# Shaping a minibinder against response regulator rcp1

The binder covers a surface of response regulator rcp1, from Planctomycetota, where hydrophobic side chains on a helix and neighbouring strands are bordered by more polar loops. It is a 65-residue minibinder that meets this surface with two helices and their connecting loop.

Target sequence: MTEQNATVLIVEDDEVDVELVTRGLKKRSLPFGIHAMTDGSTALEFMRRKMPTDEQQRLIVLLDLNMPRMNGHEFLAELRRDESLRKTIVFVLTTSSLEADRSQAYDNNVAGYFVKSNMDGLLDMLGIYADHVEFPSLSSAG

Starting binder: QKEREYEAIKERFESFLAKLKALFEKYGIEELGSEEFMEQFAQVFEAEAARRGIDFTFEDYLARQ

The two are predicted to dock like this:
């Protein structure tokens, strides 16, 4: 039993959009462990207290900006202020095409910004990531 | 054997970055290539190298570019 798969944490309050991402990953046969949280505060607690350390090493967060209570920018700011989480790879997937939202997200060191109409681009990126972080066994060389 | 493993990890990292650049160009996505961007992804490759006892770090990678 291998535990080497990459992990995606979807932080998105709209369950339809969570399902679309999840189905997109499965349609592409991408071997991600998938967690979904509909609230930024709950997502932070999960990352701090419940997510196994080995999953955190190969974790990508998919983050929507438009969420109630703790919006995506607030979540990202909290993530970057937490010393144990500040280097987490984050891709934004949101309906907003506003330059201010893009600029603010990149000021908080997101790896990429995808509008939801361009979800295929995000899923293609995740395929590239999965291909390159599923490292082949090297112990059999000897 | 460690040299082959080092080169394999380095090549995967470089292949990943090249494919991301091509994808971002295809979808019109900006801000590819910053050191912070590369450093975030390098952590995954550094962690795997460490698991295998291979000394691969982003600082050394940058120094050799």
């Amino acid at each position: 039993m291998t535990e080497q798969n990459a992990t995606v944490l979807i932080v998105e309050d709209d369950e339809v959009d969570v399902e679309l991402v999840t189905r997109g990953l499965k349609k592409r046969s991408l071997p991600f462990g998938i967690h979904a949280m509909t609230d930024g505060s709950t997502a932070l607690e999960f990352m701090r207290r419940k997510m196994p350390t080995d999953e955190q090493q190969r974790l990508i967060v998919l983050l929507d900006l438009n969420m109630p209570r703790m919006n995506g920018h607030e979540f990202l700011a909290e993530l970057r202020r937490d010393e144990s989480l500040r280097k987490t790879i984050v891709f934004v997937l949101t309906t907003s095409s506003l330059e201010a939202d893009r600029s603010q997200a990149y000021d908080n060191n997101v790896a990429g910004y995808f509008v939801k109409s361009n979800m295929d681009g995000l899923l293609d990126m995740l395929g590239i990531y999965a291909d390159h972080v599923e490292f082949p066994s090297l112990s059999s060389a000897g | 054997q460690k040299e082959r493993e080092y080169e394999a990890i380095k090549e995967r990292f470089e292949s990943f970055l090249a494919k991301l650049k091509a994808l971002f160009e295809k979808y019109g996505i900006e801000e590819l290539g910053s050191e912070e961007f590369m450093e975030q992804f390098a952590q995954v490759f550094e962690a795997e190298a460490a698991r295998r006892g291979i000394d691969f770090t982003f600082e050394d990678y940058l120094a050799r570019q």

All structures and binding outcomes here are computational estimates, and none has been measured. Each round makes swaps in the current lead, initially the starting binder, and only a predicted improvement is carried forward. Binder residues discussed are numbered 52 or lower, and target residues 57 or higher.

## The rim around target His132 and Phe135

Round 1. What follows from p.Glu5Asp and p.Glu30Asp?

Result: Predicted binding is reduced. Both swaps keep the charge but shorten the reach. Binder residue 5 now only grazes target Leu138, and residue 30 loses its faint contact with Tyr106. Elsewhere, bonds to target Lys87 disappear.

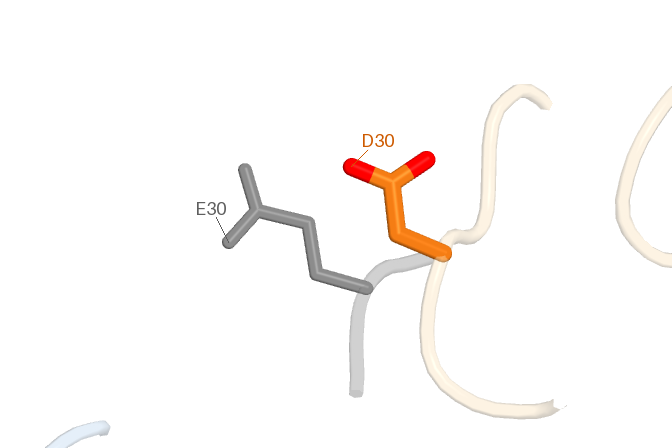
The p.Glu30Asp swap, old side chain gray and new orange, with no target residue (blue in other close-ups) near enough to draw. Dashes in these pictures mark polar contacts in a single prediction; the text counts only contacts that most of the models share.

Round 2. What do p.Glu48Val and p.Arg52Ile do?

Result: Predicted binding is essentially unchanged. Val48 still rests on target Phe135 but cannot form the salt bridge to Arg58, and Ile52 lets go of Pro136 and Leu138. These contacts seem dispensable here.

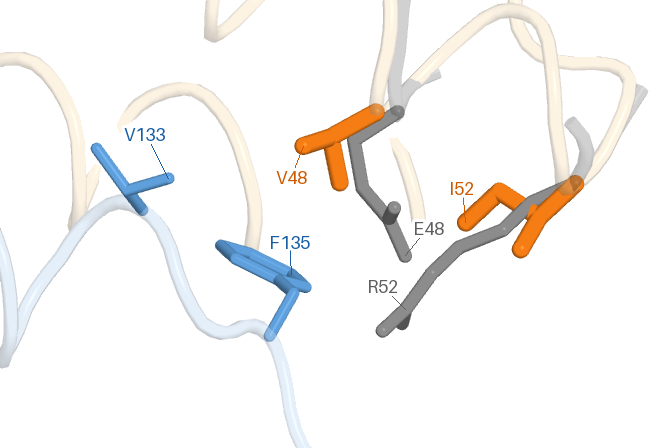
The p.Glu48Val and p.Arg52Ile swaps beside target Val133 and Phe135.

Round 3. How does p.Ser15Asp fare?

Result: The design is more likely to bind, by the model, and becomes the current lead. Asp15 keeps serine's hydrogen bond to target His132 and also packs against it, while binder Lys19 loses that contact. A carboxylate may suit the histidine better than a small hydroxyl does.

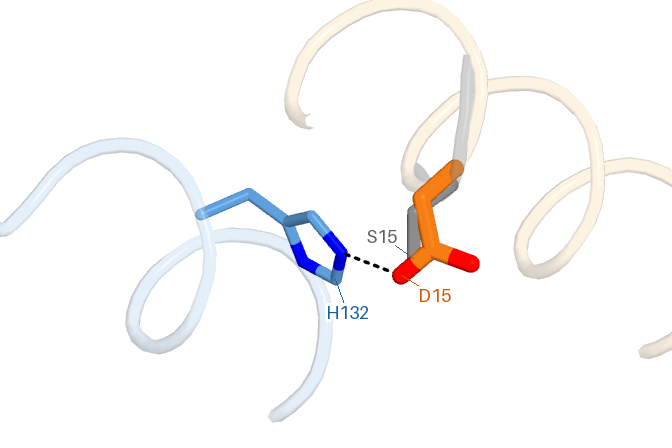
The p.Ser15Asp swap beside target His132.

## The hydrophobic face and neighbouring loops

Round 4. What comes of p.Glu36Asn, p.Glu48Leu and p.Arg51Lys?

Result: Predicted binding falls. Residue 36, previously just brushing target Asn109, now contacts Tyr106 and the Val110 backbone. Leu48 trades Arg58 and Phe135 for Val133, and Lys51 loses a hydrogen bond to Gln57. The binder shifts, taking its Phe41 off target Ile89 and Phe91.

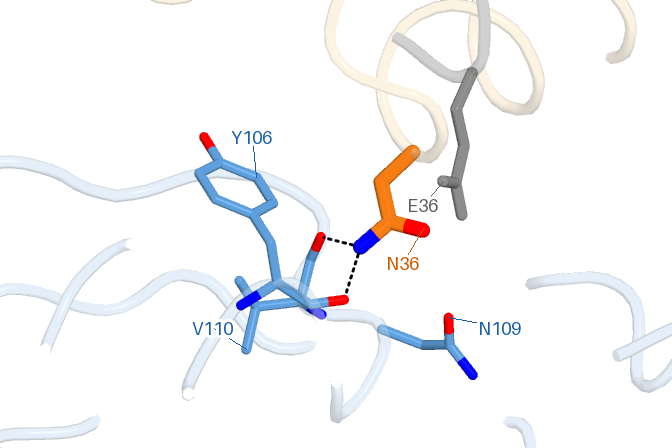
The p.Glu36Asn swap with target Tyr106, Asn109 and Val110.

Round 5. What about p.Gln40Phe with p.Ala47Met?

Result: The model makes binding less likely. Phe40 exchanges a hydrogen bond to the target's Asn109 backbone for packing against Ile89, Phe91 and Tyr129. Met47 reaches Val133 and Phe135, which alanine did not. However, the binder moves and its Phe41 leaves Ile89 and Phe91, so the new ring may merely replace existing packing.

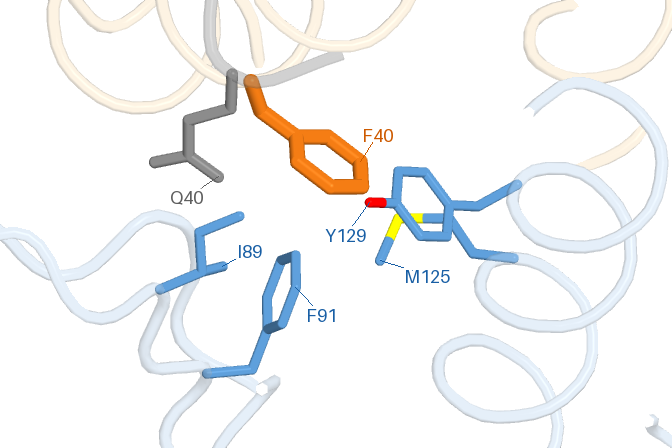
The p.Gln40Phe swap among target Ile89, Phe91, Met125 and Tyr129.

Round 6. How do p.Phe16Trp and p.Leu32Val compare with the current lead?

Result: Predicted binding is greatly reduced. Trp16 keeps target Ile128 and His132 but loses Tyr129, while Val32 loses a light touch on Ala111. The larger ring may fit poorly, though neither swap is tested alone.

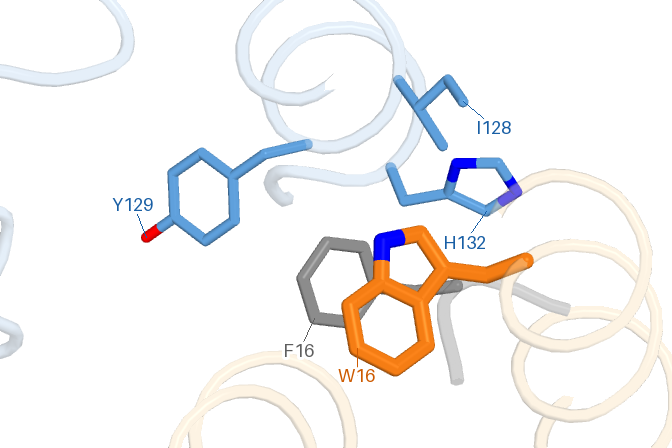
The p.Phe16Trp swap against target Ile128, Tyr129 and His132.

Round 7. What happens when p.Glu36Asn, p.Gln40Phe and p.Ala47Met are combined?

Result: Predicted binding is improved, and all three are kept. In a shifted pose, Phe40 and Met47 pack much as in round 5. Where Glu36 only skimmed target Asn109, Asn36 hydrogen-bonds to Arg80 and the backbones of Lys87, Thr88, Val90 and Ala111.

Only Asn36 separates this design from round 5, so it makes the difference in this setting. Its small amide both donates and accepts hydrogen bonds, which probably suits exposed backbone better than glutamate does. It formed no such network in round 4, suggesting that it depends on its companions.

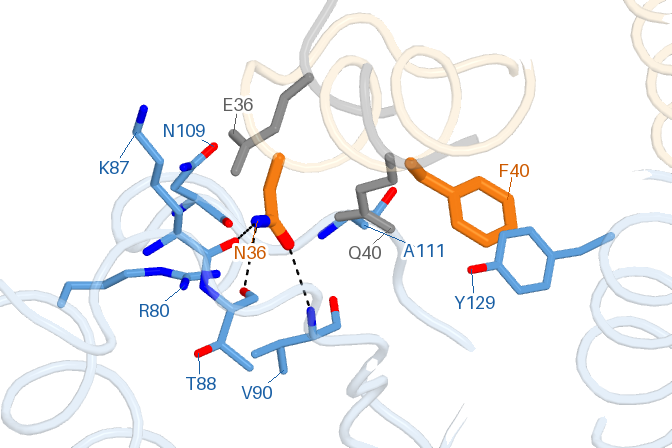
The p.Glu36Asn and p.Gln40Phe swaps with target Arg80, Lys87, Thr88, Val90, Asn109, Ala111 and Tyr129.

Round 8. What is the effect of p.Phe16Tyr, p.Leu23Gln and p.Glu35Lys?

Result: Binding is far less likely, by the model. No reliable pose emerges, so the new contacts are unknown. Phe16 and Leu23 had covered the target helix around Ile128, where added polar groups may be costly to bury. The charge reversal at binder position 35, beside target Asn109, could also contribute.

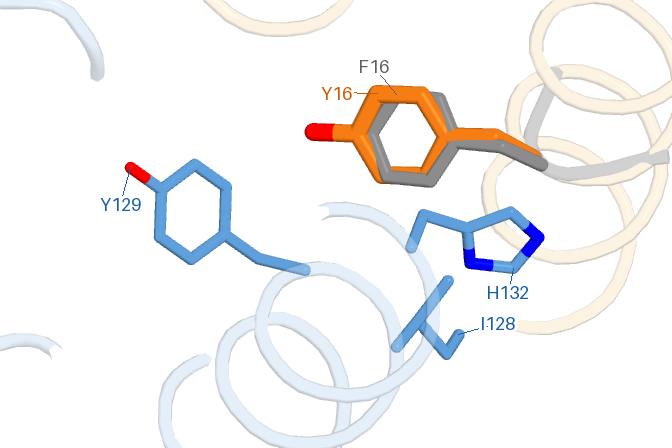
The p.Phe16Tyr swap with target Ile128, Tyr129 and His132.

## The binder's loop and the interface edges

Round 9. Where do p.Arg12Asp and p.Ile29Met take the design?

Result: Predicted binding drops sharply. Asp12 loses arginine's hydrogen bond to the target's Asp131 backbone and hardly reaches His132, while Met29 still meets Phe114. The binder shifts, and its residues 15 and 16 lose their bonds to His132. A short acid plausibly cannot replace a long hydrogen-bond donor.

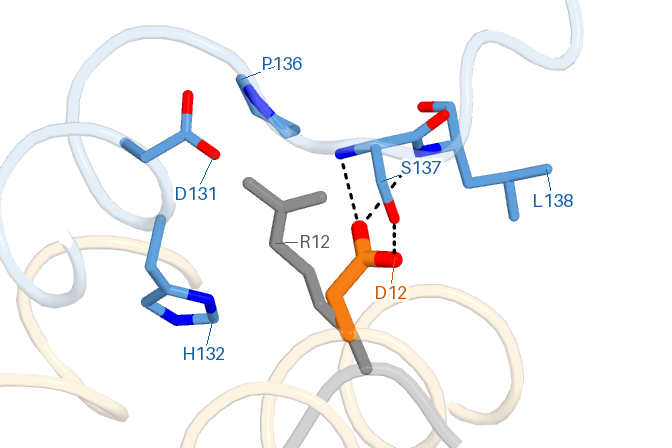
The p.Arg12Asp swap near target Asp131, His132 and Leu138.

Round 10. What do p.Glu31Val and p.Glu48Leu bring?

Result: Predicted binding improves, giving a new current lead. Neither glutamate held a steady target contact; Val31 still has none, and Leu48 only brushes His132 and Val133. Binder Gln43 and Met47 gain packing against target Arg58, but the contacts do not clearly explain the gain.

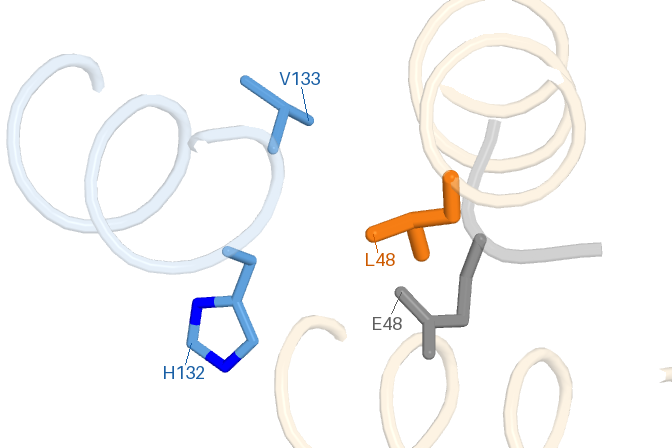
The p.Glu48Leu swap near target His132 and Val133.

Round 11. How do p.Tyr27Arg, p.Glu30Met and p.Glu35Ala fare?

Result: The design is about as likely to bind, by the model, and is set aside. Arg27 replaces tyrosine's hydrogen bond to target Asp124 with a salt bridge, and residue 30 remains marginal. Ala35 keeps the bond to Asn109, which uses the binder's backbone.

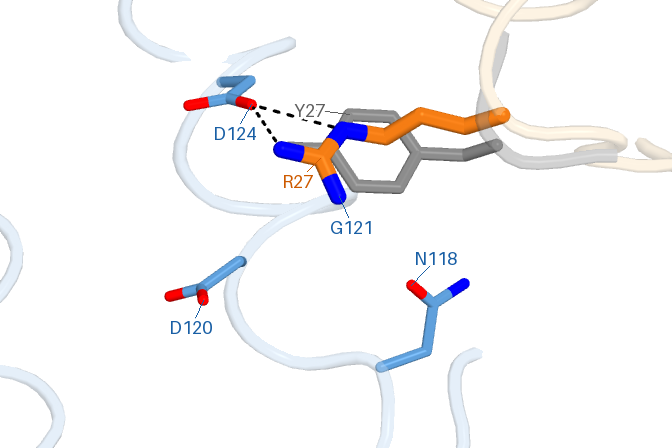
The p.Tyr27Arg swap with target Asn118, Asp120, Gly121 and Asp124.

Round 12. What follows from p.Ile9Ala and p.Leu32Pro?

Result: The model rates binding as more likely, and both swaps join the current lead. Position 9 has no steady target contact before or after. Pro32 retains leucine's packing against target Tyr106 and adds Ala111. Proline may also stiffen the loop, though the credit cannot be divided.

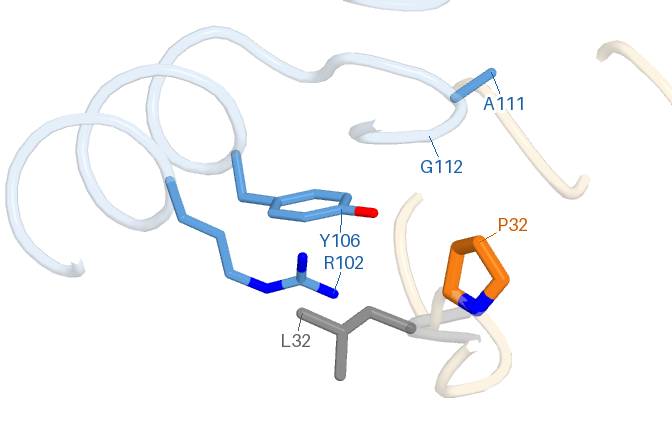
The p.Leu32Pro swap with target Arg102, Tyr106, Ala111 and Gly112.

## Along the binder's second helix

Round 13. What comes of p.Asp15Glu, p.Ile29Gln and p.Met47Trp?

Result: Predicted binding is much reduced. Trp47 adds target Arg58 and Phe135 to methionine's Val133 contact, and Gln29 stays against Phe114, though it is more polar than isoleucine. Binder residues 12, 15 and 16 all lose hydrogen bonds to His132, which may outweigh the added packing.

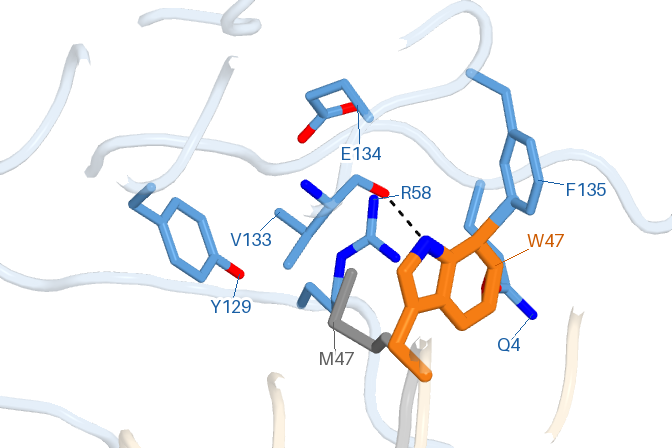
The p.Met47Trp swap near target Arg58, Val133 and Phe135.

Round 14. What about p.Glu39Arg with p.Met47Phe?

Result: The design is far less likely to bind, by the model. Arg39 leaves target Lys87, possibly through charge repulsion, and the rigid Phe47 loses methionine's hold on Val133. The binder is displaced, breaking the bond from its Asn36 to target Arg80.

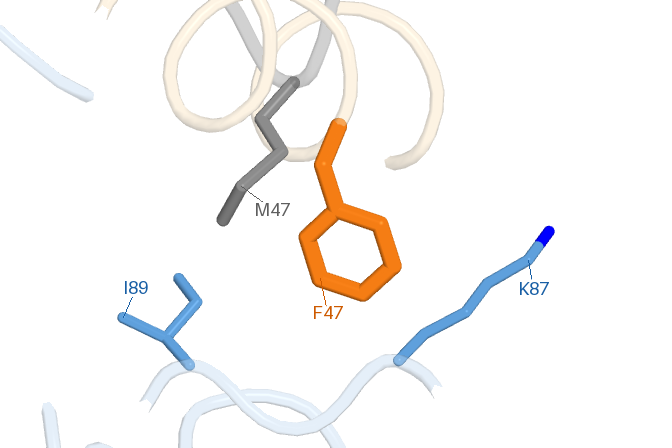
The p.Met47Phe swap with target Lys87 and Ile89.

Round 15. What does p.Gln43Arg do?

Result: Predicted binding stays about level, so Gln43 remains. Arginine extends glutamine's hydrogen bonding from the target's Gln57 backbone to those of Arg58 and Leu59, and lies against Arg58 and Tyr129. Lost contacts from binder Arg12 and Leu48 may offset these gains.

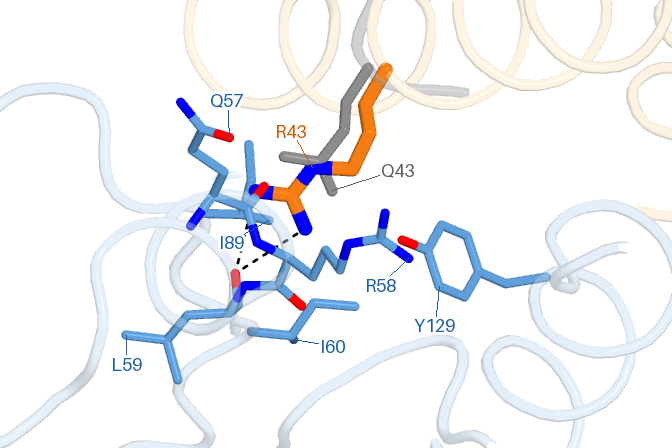
The p.Gln43Arg swap with target Gln57, Arg58, Leu59 and Tyr129.

Round 16. What is the effect of p.Glu35Gly and p.Phe40Leu?

Result: Predicted binding falls steeply. Leu40 keeps target Ile89 and Tyr129 but misses Phe91, and Gly35 loses the backbone bond to Asn109. Leucine may underfill the site, while flexible glycine may loosen the helix.

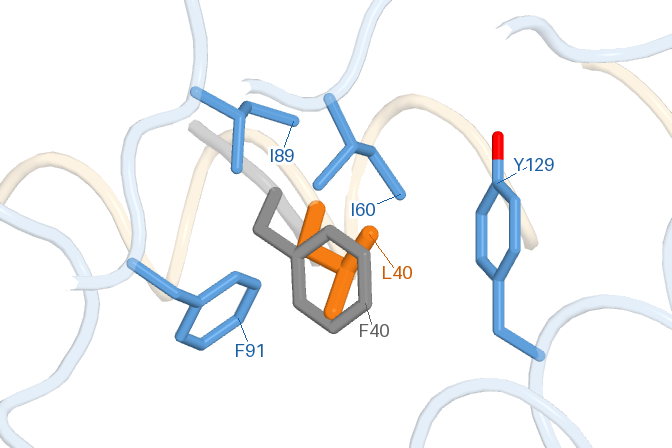
The p.Phe40Leu swap among target Ile60, Ile89, Phe91 and Tyr129.

Round 17. How do p.Glu35His, p.Asn36Tyr and p.Phe40Val turn out?

Result: The model finds binding much less likely. In an altered pose, His35 loses target Asn109, and Tyr36 trades the asparagine network for Tyr106 and the Val110 backbone. Val40 meets Ala111 instead of Ile89, Phe91 and Tyr129. Tyrosine seems too large for its site, and valine too small.

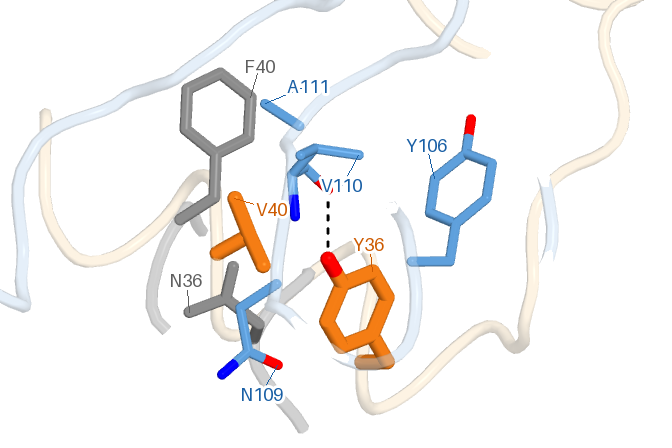
The p.Asn36Tyr and p.Phe40Val swaps near target Tyr106, Asn109, Val110 and Ala111.

Round 18. What happens with p.Glu35Thr, p.Asn36Leu and p.Phe37Trp?

Result: Predicted binding is strongly reduced. Leu36 still touches target Asn109 and Val110, but its side chain cannot hydrogen-bond, and Thr35 loses the Asn109 bond. Trp37 extends phenylalanine's packing from Ala111 to Phe91 and Gly112, apparently without compensating.

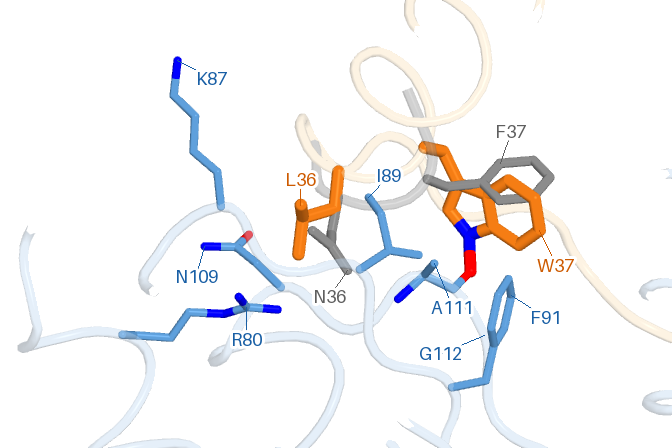
The p.Asn36Leu and p.Phe37Trp swaps with target Arg80, Phe91, Asn109, Ala111 and Gly112.

Round 19. What do p.Phe16His and p.Phe40Ile do?

Result: Binding is far less likely, by the model, and the binder cannot be placed reliably. Both phenylalanines had touched target Tyr129 and nearby hydrophobic residues. A polar ring and a smaller branched chain probably cover that face poorly, but there are no new contacts to confirm this.

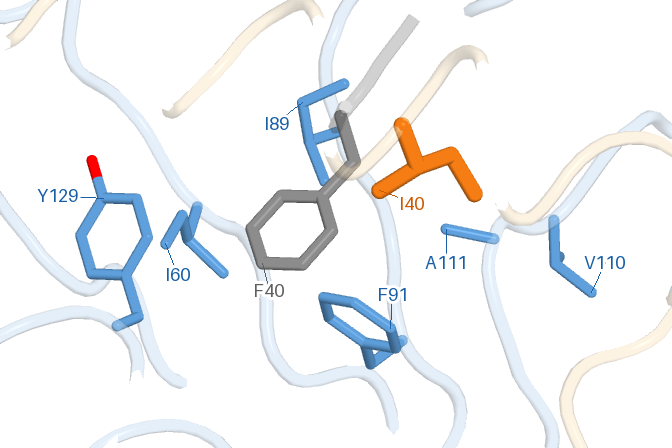
The p.Phe40Ile swap, overlaid on the earlier pose, with target Ile89, Phe91 and Tyr129.

## The whole interface

The best design comes from round 12. It carries p.Ile9Ala, p.Ser15Asp, p.Glu31Val, p.Leu32Pro, p.Glu36Asn, p.Gln40Phe, p.Ala47Met and p.Glu48Leu. Its interface is confidently modelled, and predicted binding is greatly improved over the start.

Final binder: QKEREYEAAKERFEDFLAKLKALFEKYGIEVPGSENFMEFFAQVFEMLAARRGIDFTFEDYLARQ

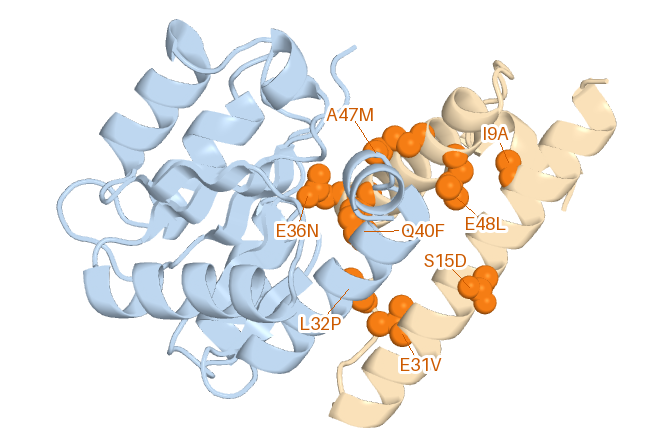
The final complex, target pale blue and binder pale orange, with side chains that differ from the start as orange spheres.

The predictions favor a hydrophobic centre, with binder Phe16, Leu20 and Leu23 along the target helix and Phe40 against target Ile89, Phe91 and Tyr129. Beside it they favor a small amide, Asn36, bonded to target backbone and accompanied by Phe40 and flexible Met47. At the edges, they favor long Arg12 and short, acidic Asp15 around target His132, and a loop with Pro32 against Tyr106 and Ala111.

They disfavor designs that resize the rings at binder positions 16 and 40, make the centre more polar, replace Asn36 with leucine or tyrosine, or put an acid at 12 or an aromatic ring at 47. These warnings come from combined swaps, so individual blame is uncertain. Overall, preserving the hydrogen bonds around binder Asn36 and target His132 appears to serve predicted binding better than adding contacts elsewhere.